Replacing side chains in a nanobody against a DUF3253 protein

The target is a DUF3253 domain-containing protein from Alphaproteobacteria: MNDNNETTDPAEAPGTAESATTRDPVADAILACLAAAKPGGSASPEDVARTVAEVRRKPSDPPDLWRRYLPAVKQQAISLARAGSIQVLRKGKPVDDPAHVKGIIRYRLPA

The starting nanobody, numbered sequentially along its chain: DVQLQASGGGSVQAGGSLRLSCVASQNISSIPVMGWYRQVPGSQRERVALIYGGGTKYAGSVEGRFTISRDNAKNSIYLQMNNLKPEDSAVYYCRAFSNKPYWGQGTQVTVSS

Folding the sequences together gives this model.
């Protein structure tokens, strides 16, 4: 037993699997997509998923790779919204419970 | 459309440093992902570094030696390349992704033993 395997696996990670919001490629891509939107603007889950696919794609990946990231985008968006890093919008308004929202949604950076 | 102009390549001895620059034609604060790629003749372009939001990502072969950065005021990204090795010799390309990819023209980096 060594400090070994229970410690963070990735030597490149500073000894921790850092919070999903800052080191998670999906979460990072959500924030990048929203930061690139105009002030007060929003992005759809598809817009974000296409950005995630850009960060993660490999040469052999199909053009519709982004579809496979939609569940992960929605999951990470809930986490980010609960942390106050983004807002989940329904009909242009932030929702109180991002985990149980139905219908068409968008994401936005807080004001 | 995004136009990209890469520069800063050149010849250097192993162990040396170079800094690449890429200037974009539009405000890079509106570009979600930018990065550097490199290609040696006969191979596919390989990703070297990405910058997006507050995050960065590096190829394992360059991690710890290369640093990507962004300067929104100059509409530029940079690649600081330290401790260069002969295997880093390649044509380096800047790439931006907004709703589709855009490429700059390449700049040659040559590292001699």

All structures and binding effects here are computed, not measured.

The starting design is the first reference for comparison, and its CDR2 residue Y52 packs against target V55. Would you expect Y52→I to help it engage the target? No, predicted engagement falls sharply. The variant has no reliable pose, so its contacts are unknown, but a branched aliphatic chain probably cannot reproduce the tyrosine's fit.

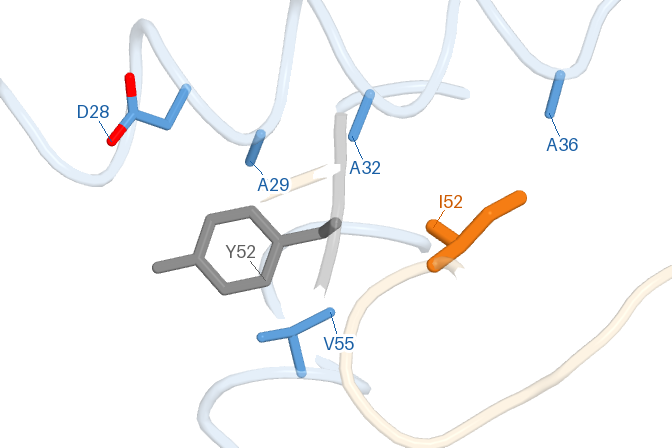
Y52→I near target D28, A29, A32, A36 and V55, with the old side chain gray, the new one orange and target residues blue. The close-ups each come from a single predicted structure, whose polar contacts are dashed; the discussion ignores those that don't recur across predictions.

Binder S30, in CDR1, grazes target A36, while S98, in CDR3, has no steady contact. Could S30→K/S98→W cost the binder some grip? Yes, the modelled grip loosens. The pose becomes uncertain, and this variant cannot show which larger side chain is responsible.

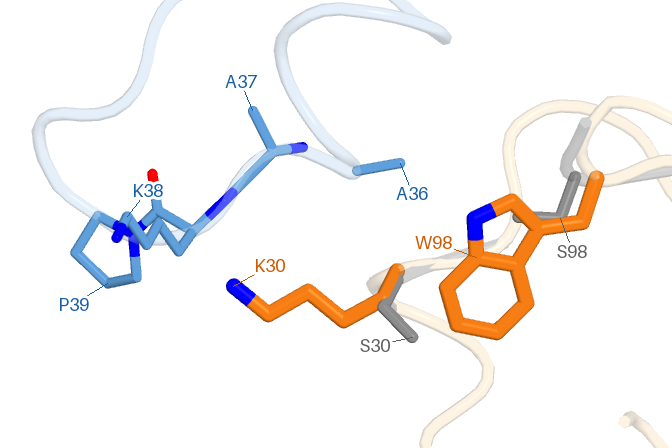
S30→K/S98→W laid onto the reference pose, near target A36, A37, K38 and P39.

What does Y52→V/N99→K do to binding, given that Y52 rests on target V55 and N99, in CDR3, has no lasting partner? It greatly weakens predicted binding, leaving no dependable pose. Losing the tyrosine is the suspected cause, though the two replacements are not separated here.

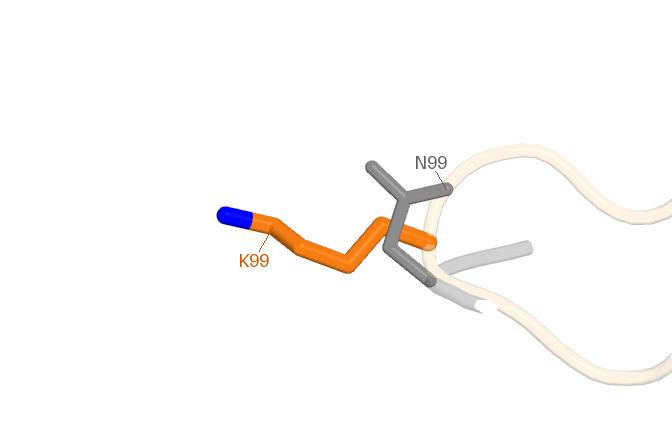
N99→K laid onto the reference pose, with no target residue close enough to draw.

Does S30→K alone, at the serine that brushes target A36, hurt binding? Yes, it is predicted to hurt badly, and no clear pose emerges. A long, charged chain may be hard to accommodate beside that alanine. This replacement could account for the earlier loss with S98→W, although contacts do not explain why the pair fared less badly.

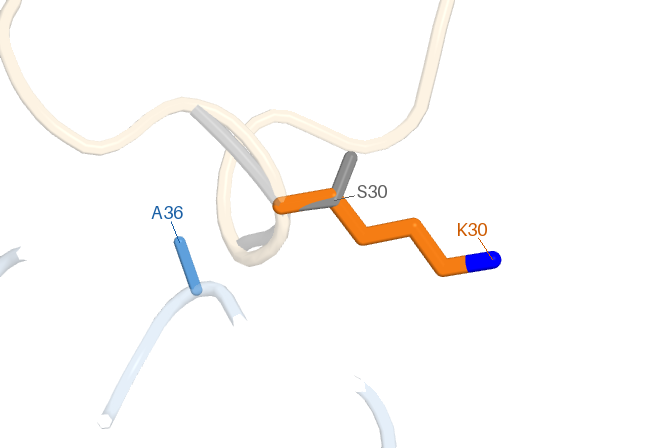
S30→K laid onto the reference pose, beside target A36.

Is binding better after Y52→V alone, at the contact with target V55? No, it is computed to be far worse, with no settled pose. Valine therefore does the damage without N99→K, perhaps because it is too short to fill the ring's place.

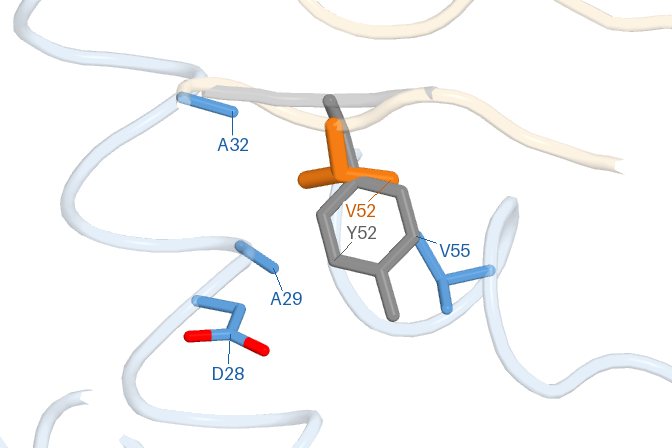
Y52→V laid onto the reference pose, near target D28, A29, A32 and V55.

Binder P32, in CDR1, packs against target A36. Would you expect P32→W to improve engagement? No, it should hinder it severely, and the prediction finds no trustworthy pose. Tryptophan likely crowds the target helix while removing the backbone restraint that proline supplies.

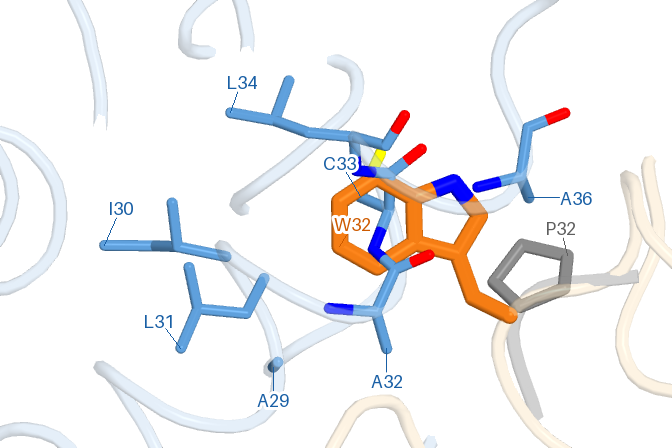
P32→W laid onto the reference pose, near target A29, A32, C33 and A36.

Binder S29, also in CDR1, lightly touches target A35 and A36. Could S29→F loosen the grip? Yes, the predicted grip is looser and the placement uncertain. These helical alanines may offer no recess for an aromatic ring.

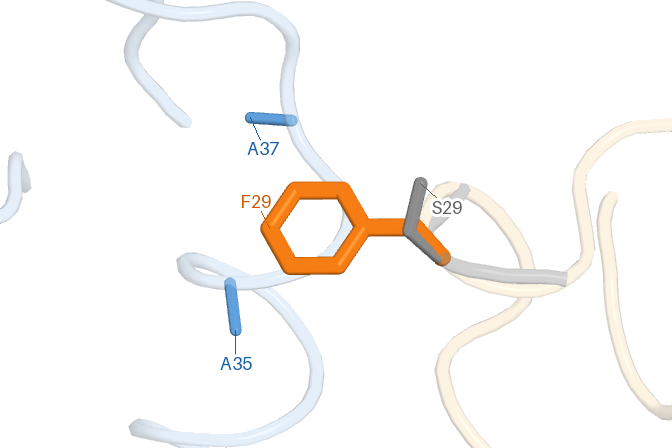
S29→F laid onto the reference pose, near target A35 and A37.

In CDR2, binder L50 lies against target V55. What does L50→V do to binding? It weakens modelled binding, and the pose is no longer assured. Both residues are hydrophobic, so the likely problem is valine's shorter reach or different branching.

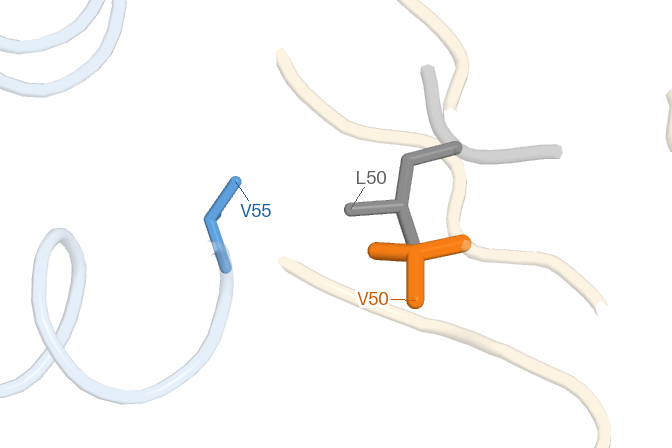
L50→V beside target V55.

Does Y52→W, another aromatic at the contact with target V55, hurt binding? Yes, the predicted loss is large, with no convincing pose. Since smaller aliphatic residues and a larger aromatic all fare poorly, the site seems to need tyrosine's particular shape, and possibly its hydroxyl.

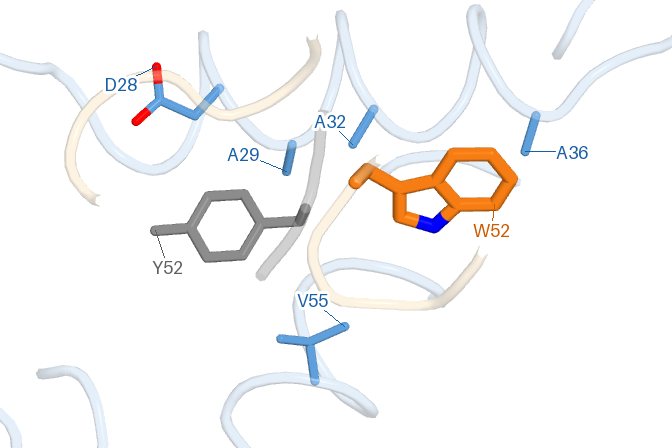
Y52→W near target D28, A29, A32, A36 and V55.

Binder T56, in CDR2, makes no consistent contact with the target. Is binding better after T56→F, or not? Better, according to the prediction, and this variant becomes the reference. F56 has no steady contact either, but binder P32 now packs against target C33, and binder K57 hydrogen-bonds to the backbone of target V55. The benefit appears indirect, perhaps through a change in how CDR2 sits.

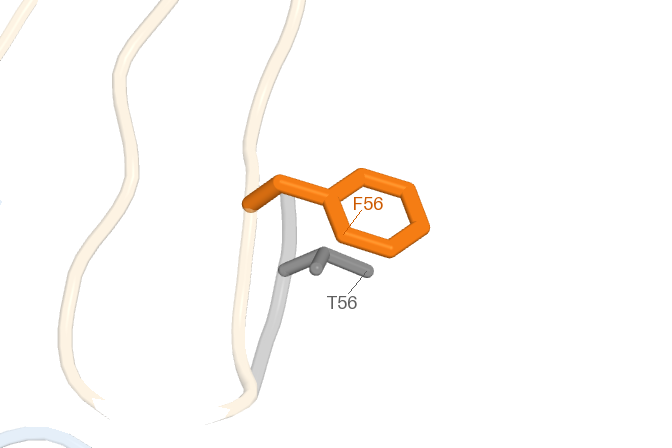
T56→F, with no target residue close enough to draw.

Next to CDR2's Y52, binder G53 just reaches target A32. Would you expect G53→P to help engagement? No, computed engagement drops steeply, and no firm pose remains. Proline may forbid a backbone conformation that glycine allows, or crowd the target helix.

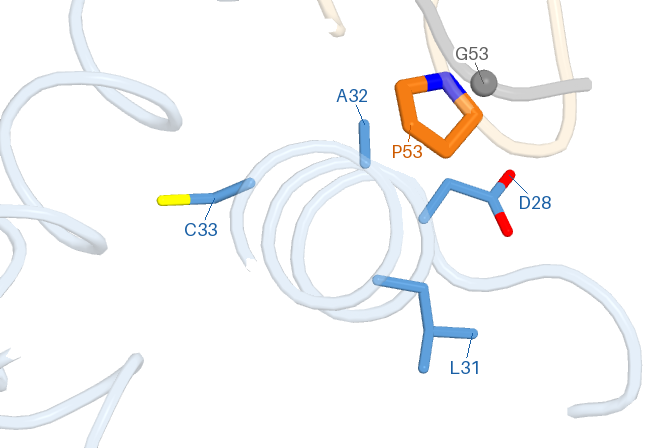
G53→P laid onto the reference pose, near target D28, L31, A32 and C33.

Could K57→E, at the CDR2 lysine that hydrogen-bonds to the backbone of target V55, cost some grip? No, the predicted grip tightens, and the replacement joins F56 in the reference. The pose shifts and that hydrogen bond is lost, leaving E57 only skimming target P25, V55 and R56. Such light contacts do not explain the gain, though a negative charge may suit the target's nearby arginines better.

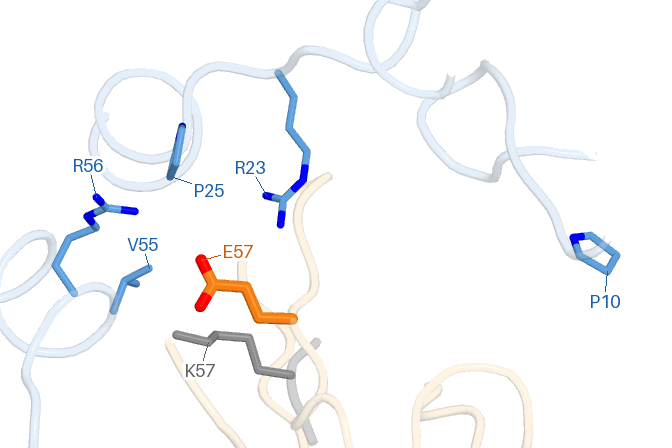
K57→E near target R23, P25, V55 and R56.

In CDR3, binder R95 forms a salt bridge with target E54, while N99 has no steady partner. What does R95→K/N99→K do to binding? It strengthens predicted binding, and both replacements enter the reference. K95 keeps the bridge to E54, and K99 adds one to target D47. Pairing with another acidic residue on this helix is a plausible reason, but neither replacement is tested alone.

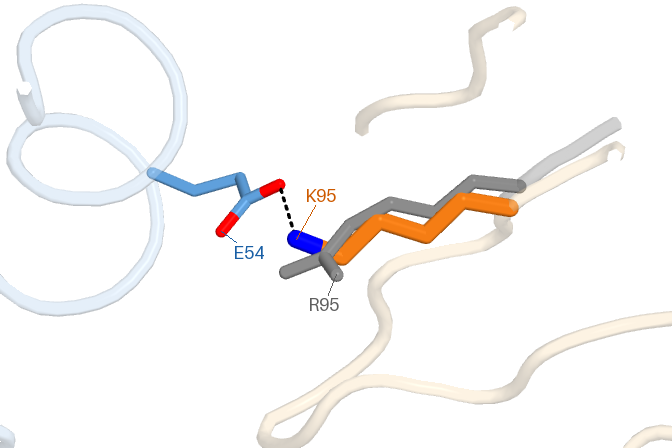
R95→K beside target E54.

Binder Y52 now hydrogen-bonds to target R23 and packs against D28, A29 and V55, while F97, in CDR3, lies on target R50 and E54. Does Y52→A/F97→N hurt binding? Yes, heavily in the prediction, which gives no secure pose. Both rings and the tyrosine hydroxyl are gone. The earlier replacements at 52 suggest that alanine could suffice for this loss, so the share due to N97 is unknown.

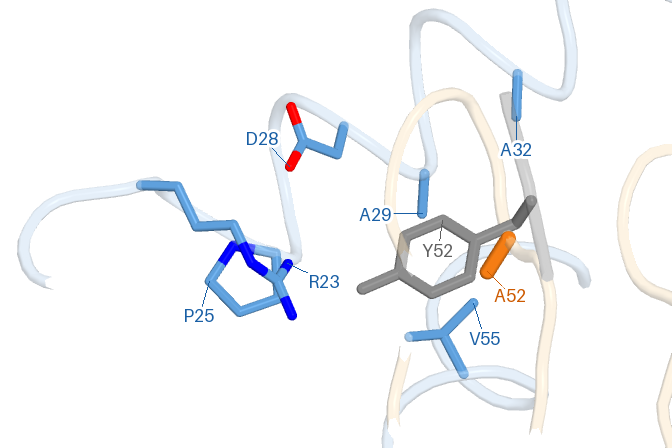
Y52→A laid onto the reference pose, near target R23, D28, A29 and V55.

Binder K95 pairs with target E54, and F97 packs against target R50 and E54. Is binding better after K95→H/F97→K? No, it is expected to be much worse, and the pose is unresolved. Histidine is shorter and mostly neutral, so it may lose the salt bridge, while lysine puts a positive charge near target R50 in place of a ring. Either could be responsible.

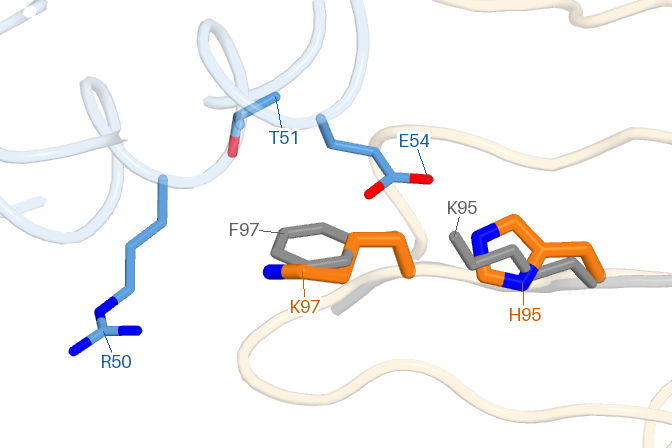
K95→H/F97→K laid onto the reference pose, near target R50, T51 and E54.

Binder G53 still grazes target A32, now in a reference with a shifted pose and added lysines. Would you expect G53→P to help here? No, it again sharply hinders modelled engagement and leaves no reliable pose. The same result in both settings suggests a local need for glycine's flexibility or small size.

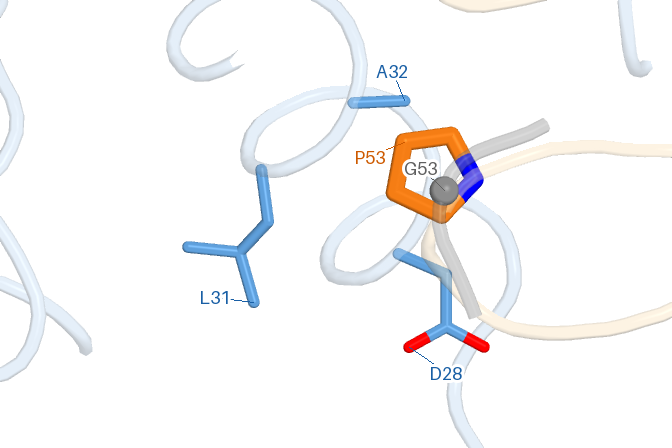
G53→P laid onto the updated reference pose, near target D28, L31 and A32.

The best design carries T56→F/K57→E/R95→K/N99→K and is predicted to bind far better than the start, with a confidently modelled interface: DVQLQASGGGSVQAGGSLRLSCVASQNISSIPVMGWYRQVPGSQRERVALIYGGGFEYAGSVEGRFTISRDNAKNSIYLQMNNLKPEDSAVYYCKAFSKKPYWGQGTQVTVSS

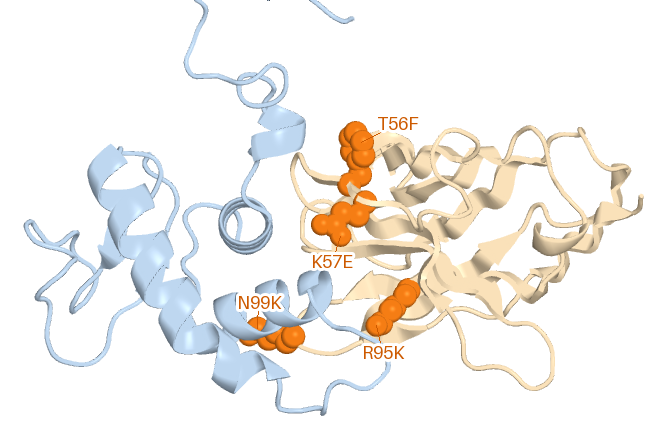
The final complex, with the target pale blue, the binder pale orange and side chains that differ from the start as orange spheres.

The predictions favor close nonpolar packing around target V55, supplied by binder V33, L50 and Y52. Leucine is preferred to valine at 50, and tyrosine to every alternative tried at 52, where it also packs on target D28 and A29 and hydrogen-bonds to R23. Binder P32 provides a compact contact with target C33 and A36, and F97 lays a ring against target R50 and E54.

Around this packing, the predictions favor complementary charges. Binder K95 and framework R47 form salt bridges with target E54, and R47 also hydrogen-bonds to the target backbone at E54 and V55. Binder K99 pairs with target D47. In the final model, target R23 forms a salt bridge with binder E57 and a hydrogen bond with the backbone of F56.

On these predictions, avoid large side chains at binder positions 29, 30 and 32, proline at 53, and the loss of Y52. Keeping F97 and a positive charge at 95 is also prudent, although that evidence comes from combined replacements.